# Changes to a minibinder against an Apatococcus CENP-V/GFA protein

The target was a CENP-V/GFA domain-containing protein from Apatococcus, or possibly one domain of it.

Target sequence: MFSSVKQASSDQNADEESKTRPPYTVSPEAREPFQRKYTGACYCGNVEIAASGDPVDVRVCHCHSCQRTHGASYQWSAFFKKDQVLFTKGLDSLEFYNTETRTPHHKLPVKILCKDCHAPVGDEGRNMMLVFPTVFDWKDGKMPDSFKPRCHMFYGDRTFDIQDGVPKFEGMKDDSEMLPECADG

Starting binder sequence: GELAELKREIRELAEDLEDEEDYRKLIKVMKKFFKEYRKRRKKGLDSEEDREFMAIMSMSIFADYEFMQ

The two are predicted to dock like this:
Amino acid sequence: MFSSVKQASSDQNADEESKTRPPYTVSPEAREPFQRKYTGACYCGNVEIAASGDPVDVRVCHCHSCQRTHGASYQWSAFFKKDQVLFTKGLDSLEFYNTETRTPHHKLPVKILCKDCHAPVGDEGRNMMLVFPTVFDWKDGKMPDSFKPRCHMFYGDRTFDIQDGVPKFEGMKDDSEMLPECADG
Amino acid sequence: GELAELKREIRELAEDLEDEEDYRKLIKVMKKFFKEYRKRRKKGLDSEEDREFMAIMSMSIFADYEFMQ
């Protein structure tokens, strides 16, 4: 191709169809019973999020992509079904980044951030929504046990040993060998 | 090589996900990619790009399928 015509379709907002489903809106039959068991926000407060129950799983990913996209030692993710999660403020303040294509398009799976303070909030899949637990404001200042990590993935890339007694996988959970917590035993 | 072809196939399958059968096909090819990647890693022939691809594509796709059941 001698020239590429770039699509001026870098719409970072969710498309209109996505806006009719969680986490962008609550389903009609769940609107009244949606319990905001956990609530949280990005750093600047322009984006607010709620979860209507406990996560179905919690995992830590140590891969280099997770480290770089978060500017941190790892990505800590609470796994929710999409209908458990609702953005309660700031739909117009959301920004998207697809790490596989390295483009700012709403193309699943996609990282969701606040466009104003740049804090990452979660990763959206087709059926699951991963929320980064530190966005939540714990009522008594104490994280519930249901948010504690249940395994570590890509642990070979870790920046330091984690001695929490939780399973460590070389790659994906239950699809790779388990690693010892410490390199020196 | 073989990893490059598996990446291409994974990307193509990921574009057209609609139902459980589509996910089963995608997961099957992703597991072939994981297996080939591990062989290369044991021989010191893996690349950071391939490892990042494995991690990125896996983070929500596997969860989507796992909790679809």

All structures and binding outcomes described here were predicted by computation rather than measured.

Round 1. Changing Glu66 to Ser, in the binder's third helix, was predicted to weaken binding. The glutamate had formed a salt bridge with target Arg59, despite lying near target Asp57. Serine found no lasting partner, which suggested that the bridge was worth more than the nearby repulsion cost.

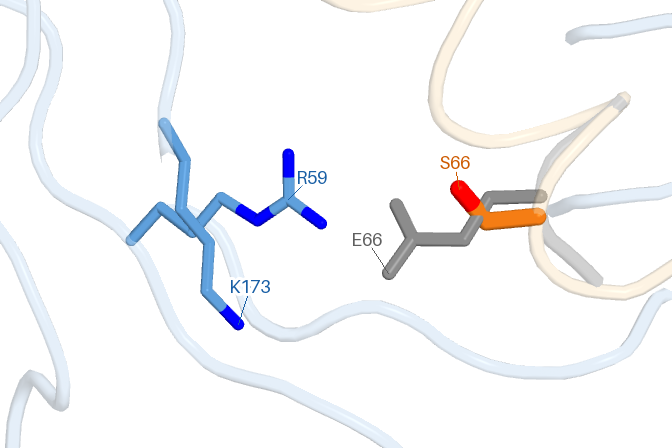
Glu66 to Ser with target Arg59 and Lys173, showing the old side chain in gray, the new in orange and target residues in blue. Dashes in these pictures mark polar contacts in a single prediction; only those that persist from model to model count as bonds in the text.

Round 2. Glu66 to Arg, again made in the starting sequence, was expected to reduce affinity sharply. The variant could not be placed reliably on the target. Reversing the charge probably turned the attraction to target Arg59 into repulsion.

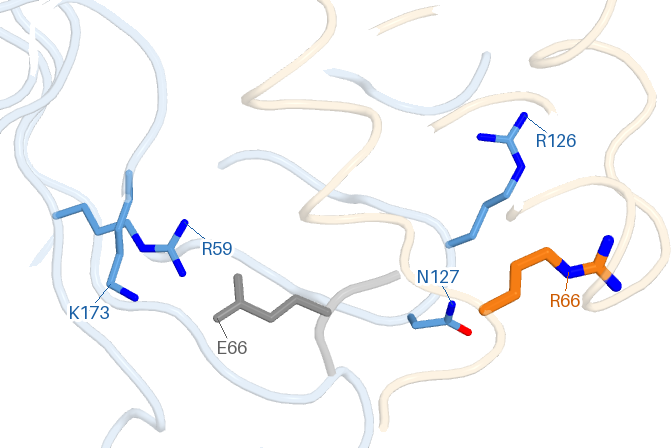
Glu66 to Arg, laid onto the parent's pose, with target Arg59, Arg126, Asn127 and Lys173.

Round 3. Together, Glu15 to Gln in the first helix and Lys31 to Met in the second weakened predicted binding. Gln15 only grazed target Lys107, where glutamate had made a salt bridge, while Met31 settled against target Asp175. The lost charge pair was a plausible cause, though the changes were not separated.

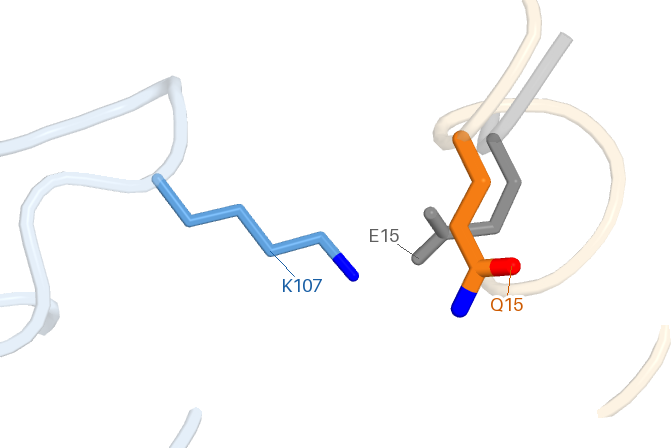
Glu15 to Gln beside target Lys107.

Round 4. Met59 to Tyr with Asp64 to Tyr, both in the third helix, lowered the expected affinity. Met59 had rested on target Cys61 and Met153, and Asp64 had hydrogen-bonded to the target backbone from Arg126 to Met128. The binder adopted a different pose, with Tyr59 bonding to target Asp123 and Tyr64 to target Glu100, perhaps because the original arrangement could not accommodate both rings.

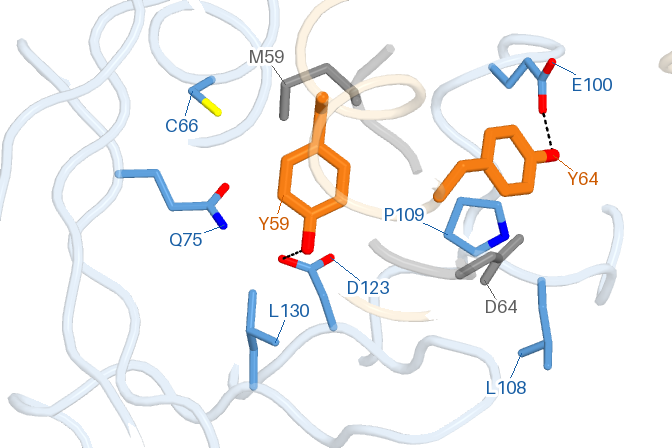
Met59 to Tyr and Asp64 to Tyr, with the parent laid onto the new pose, near target Glu100, Pro109 and Asp123.

Round 5. Ser60 to His in the third helix, paired with Gln69 to Asn at the C-terminus, was predicted to strengthen binding. Serine had touched only target Pro109, whereas the larger imidazole also reached Asp123 and Leu130. Asn69 merely brushed target Lys81, so fuller packing by histidine seemed the likelier explanation, although it was not tested alone. Both changes entered the parent sequence.

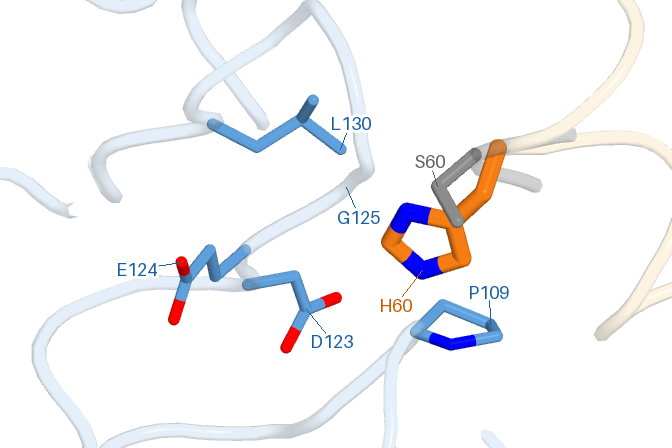
Ser60 to His among target Pro109, Asp123 and Leu130.

Round 6. Combining Leu17 to Phe, in the loop after the first helix, with Glu52 to Gln in the third was expected to reduce affinity. Phe17 gained packing against target Phe2 and Arg126, but Gln52 made a hydrogen bond to target Arg102 in place of a salt bridge. Binder Glu15 also lost its bridge to target Lys107, and the new packing apparently did not compensate.

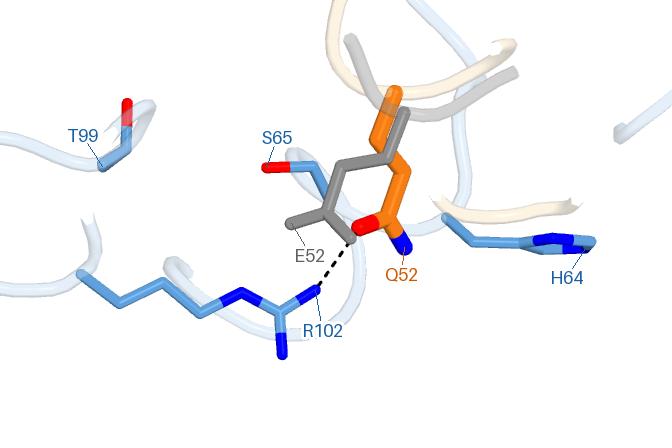
Glu52 to Gln with target His64, Ser65, Thr99 and Arg102.

Round 7. In the second helix, Tyr23 to Phe was expected to enhance affinity, and it joined the parent sequence. Either ring lay against target Arg126, so the local contacts did not explain the gain. Removing the hydroxyl may have let the binder settle differently, since its His60 gained a hydrogen bond to target Asp123 and its Met59 regained contact with target Met153.

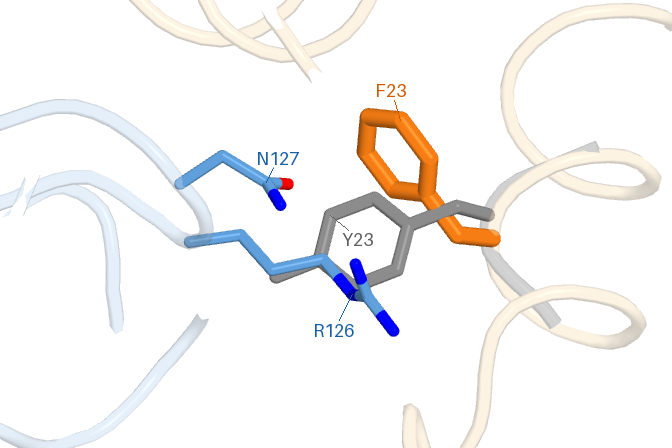
Tyr23 to Phe, with the parent laid onto the new pose, beside target Arg126 and Asn127.

Round 8. Asp19 to Glu, in the loop after the first helix, together with Glu52 to Phe was predicted to weaken binding greatly. Glu19 made no persistent contact. Phe52 lay against target His64 and Ser65 but could not keep the salt bridge to Arg102. A bulky nonpolar ring probably suited this polar patch poorly, though the loop change may have contributed.

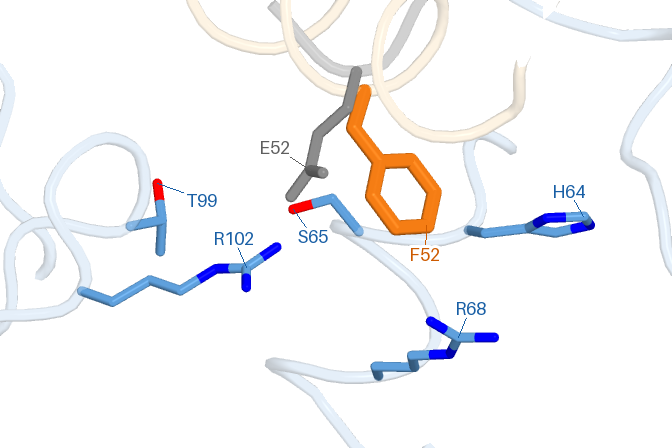
Glu52 to Phe with target His64, Ser65, Arg68 and Arg102.

Round 9. With Ala14 to Phe in the first helix and Arg41 to Tyr in the second, predicted affinity fell. Phe14 reached target Leu108 and Pro109, while Tyr41 replaced a salt bridge to target Glu170 with a hydrogen bond and packing. Binder Phe23 also left target Arg126, and binder His60 lost its bond to target Asp123. These losses may have outweighed the added hydrophobic contact.

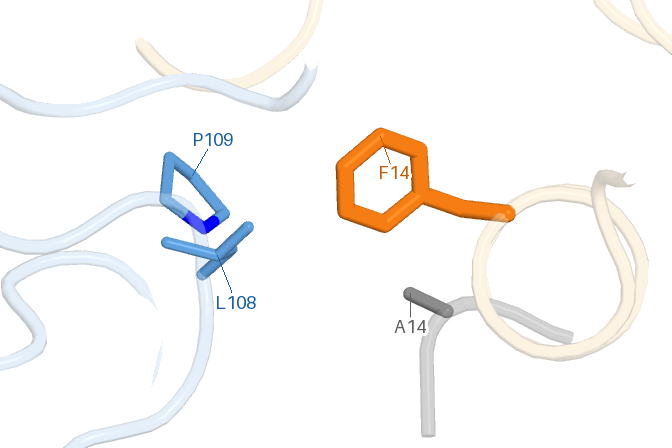
Ala14 to Phe near target Leu108 and Pro109.

Round 10. Lys35 to Arg, in the second helix, left predicted binding essentially unchanged. Neither side chain engaged the target consistently, and the charge stayed the same. The parent sequence kept its lysine.

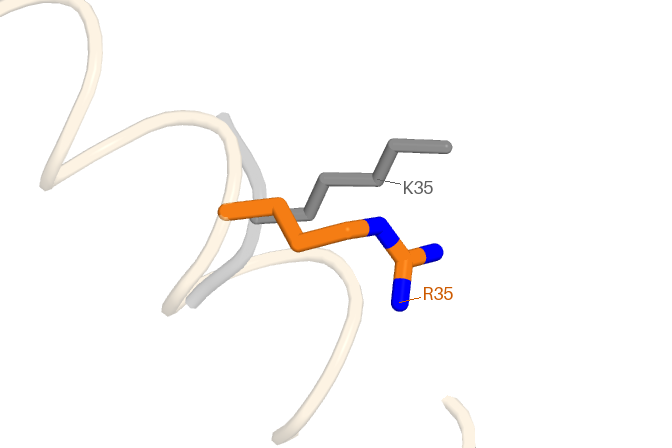
Lys35 to Arg, with no target residue close enough to draw.

Round 11. Two third-helix changes, Arg51 to Tyr and Met59 to Ile, were predicted to weaken binding. Tyr51 packed broadly and hydrogen-bonded to target Asp157, but gave up arginine's salt bridges to that residue and target Glu170. The branched Ile59 retained target Cys61 and Met153 while losing Cys66, Gln75 and Leu130. Lost charge, shorter reach or both could have been responsible.

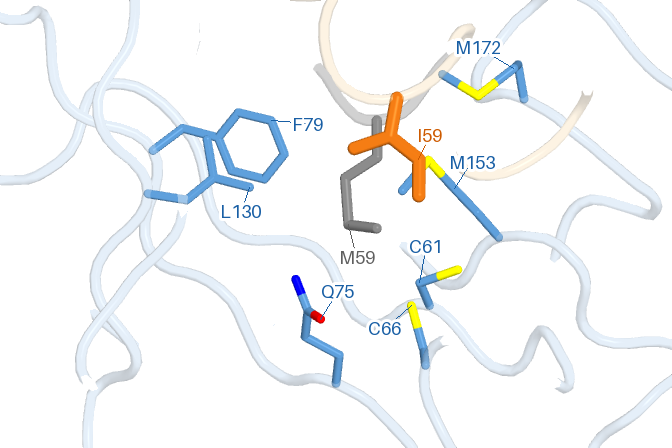
Met59 to Ile among target Cys61, Cys66, Gln75, Leu130 and Met153.

Round 12. Asp64 to Thr brought a large drop in expected affinity. Aspartate had hydrogen-bonded to the backbone of target Arg126, Asn127 and Met128, and threonine held none of these contacts. A carboxylate can accept bonds from several backbone amides at once, an arrangement that a lone hydroxyl probably could not reproduce.

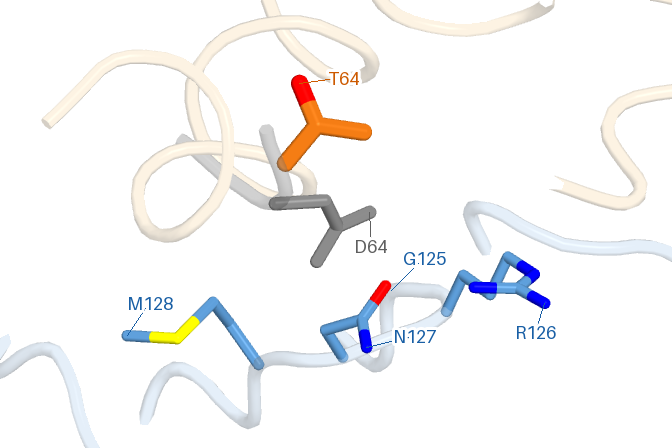
Asp64 to Thr beside target Gly125 through Met128.

Round 13. Phe53 to Arg, in the third helix, was predicted to strengthen binding and was carried into the parent sequence. Phenylalanine had simply leaned on target Glu100. Arginine hydrogen-bonded to that residue's backbone and lay against target Arg102 despite their like charges. Elsewhere, binder Lys31 gained a salt bridge to target Asp175 as binder Glu52 lost its bridge to Arg102. The new polar contacts seemed to outweigh the costs.

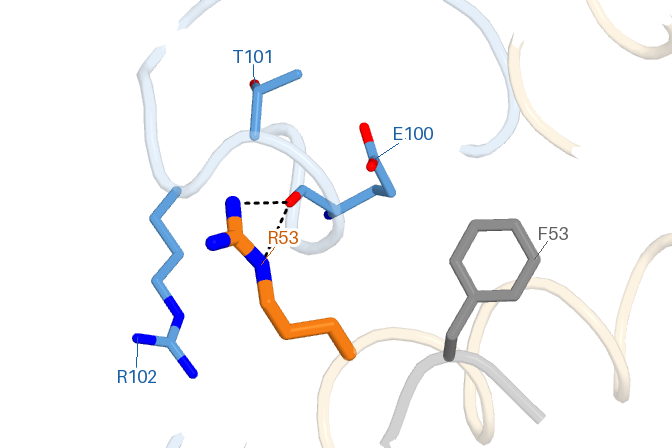
Phe53 to Arg with target Glu100, Thr101 and Arg102.

Round 14. Changing Asp64 to Asn was expected to reduce affinity severely, and no trustworthy pose emerged. Asparagine nearly matches aspartate in shape but is neutral and replaces an acceptor oxygen with a donor group. Alongside the threonine and tyrosine variants, this suggested that the target backbone around Asn127 favored the carboxylate itself.

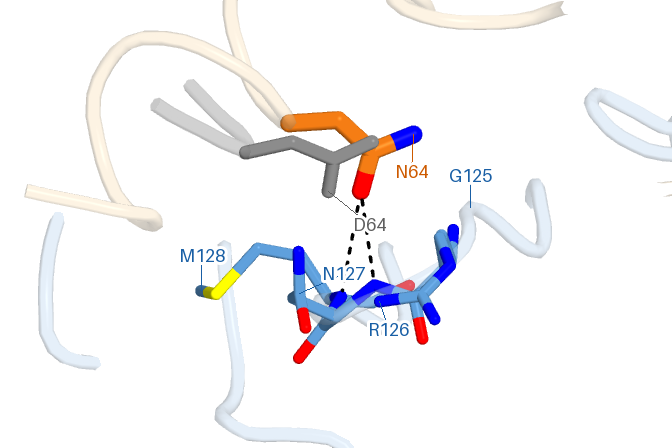
Asp64 to Asn beside target Gly125 through Met128.

Round 15. Near the end of the third helix, Phe67 to His weakened predicted binding. Both rings contacted target Val56 and Met128, so no lost contact accounted for the result. The more polar imidazole was presumably a poorer match for these hydrophobic side chains.

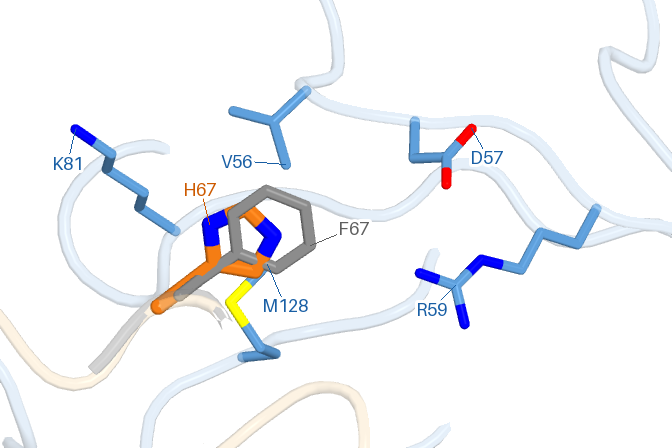
Phe67 to His with target Val56, Lys81 and Met128.

Round 16. For Ala55 to Lys, in the third helix, the prediction was much weaker binding. Lysine kept alanine's contacts with target Cys63 and Phe154 and added a salt bridge to Asp157. However, binder Arg51 lost its own hold on both Asp157 and Phe154, suggesting that the long side chain had crowded out its neighbor.

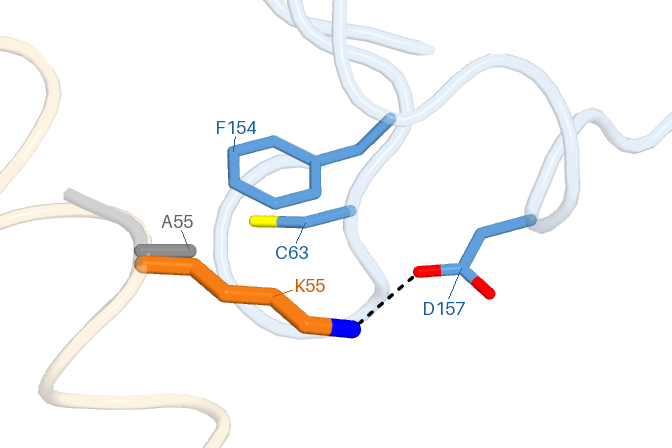
Ala55 to Lys with target Cys63, Phe154 and Asp157.

Round 17. Lys31 to Asp was expected to reduce affinity. Lysine had packed against target Asp175 and formed a salt bridge with it, whereas aspartate brought two negative charges together. Repulsion was a likely cause, and binder Glu18 and Phe23 also lost their contacts with target Arg126.

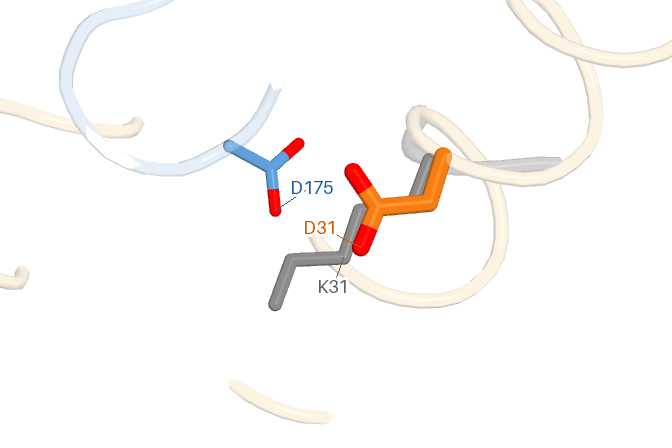
Lys31 to Asp near target Asp175.

The best design came from round 13 and carried Tyr23 to Phe, Phe53 to Arg, Ser60 to His and Gln69 to Asn. It was predicted to bind far more strongly than the start, through a confidently modelled interface.

Final binder sequence: GELAELKREIRELAEDLEDEEDFRKLIKVMKKFFKEYRKRRKKGLDSEEDRERMAIMSMHIFADYEFMN

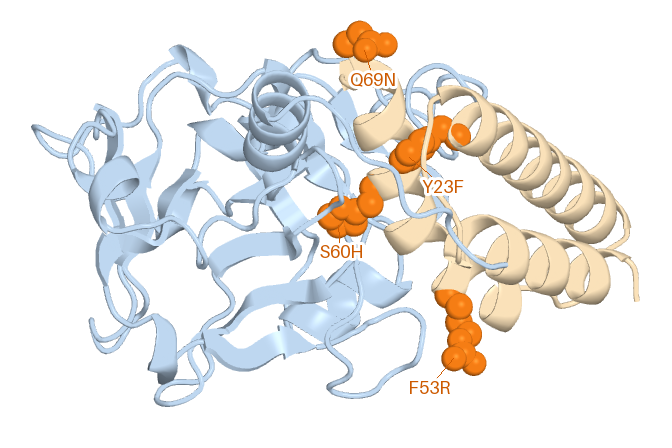
The final complex, with the target in pale blue, the binder in pale orange and side chains differing from the start as orange spheres.

The predictions favored an interface carried mainly by the binder's third helix. The clearest preference was for aspartate at position 64, facing the target backbone from Arg126 to Met128. Packing was best served by a small alanine at 55 and a hydrophobic phenylalanine at 67. Paired changes also pointed to a flexible methionine at 59 and a histidine at 60 reaching target Asp123. In the second helix, phenylalanine was preferred to tyrosine at 23.

Around this core, the predictions favored polar partners: binder Glu66 for target Arg59, binder Lys31 for target Asp175, and binder Arg53 for the backbone of target Glu100. Support for keeping binder Glu15, Arg41, Arg51 and Glu52 was less direct, since each was altered only alongside another residue. The changes to avoid were replacing the carboxylate at 64, reversing the charge at 31 or 66, and putting a long side chain at 55. Variants that gained aromatic packing while giving up salt bridges were consistently predicted to bind more weakly.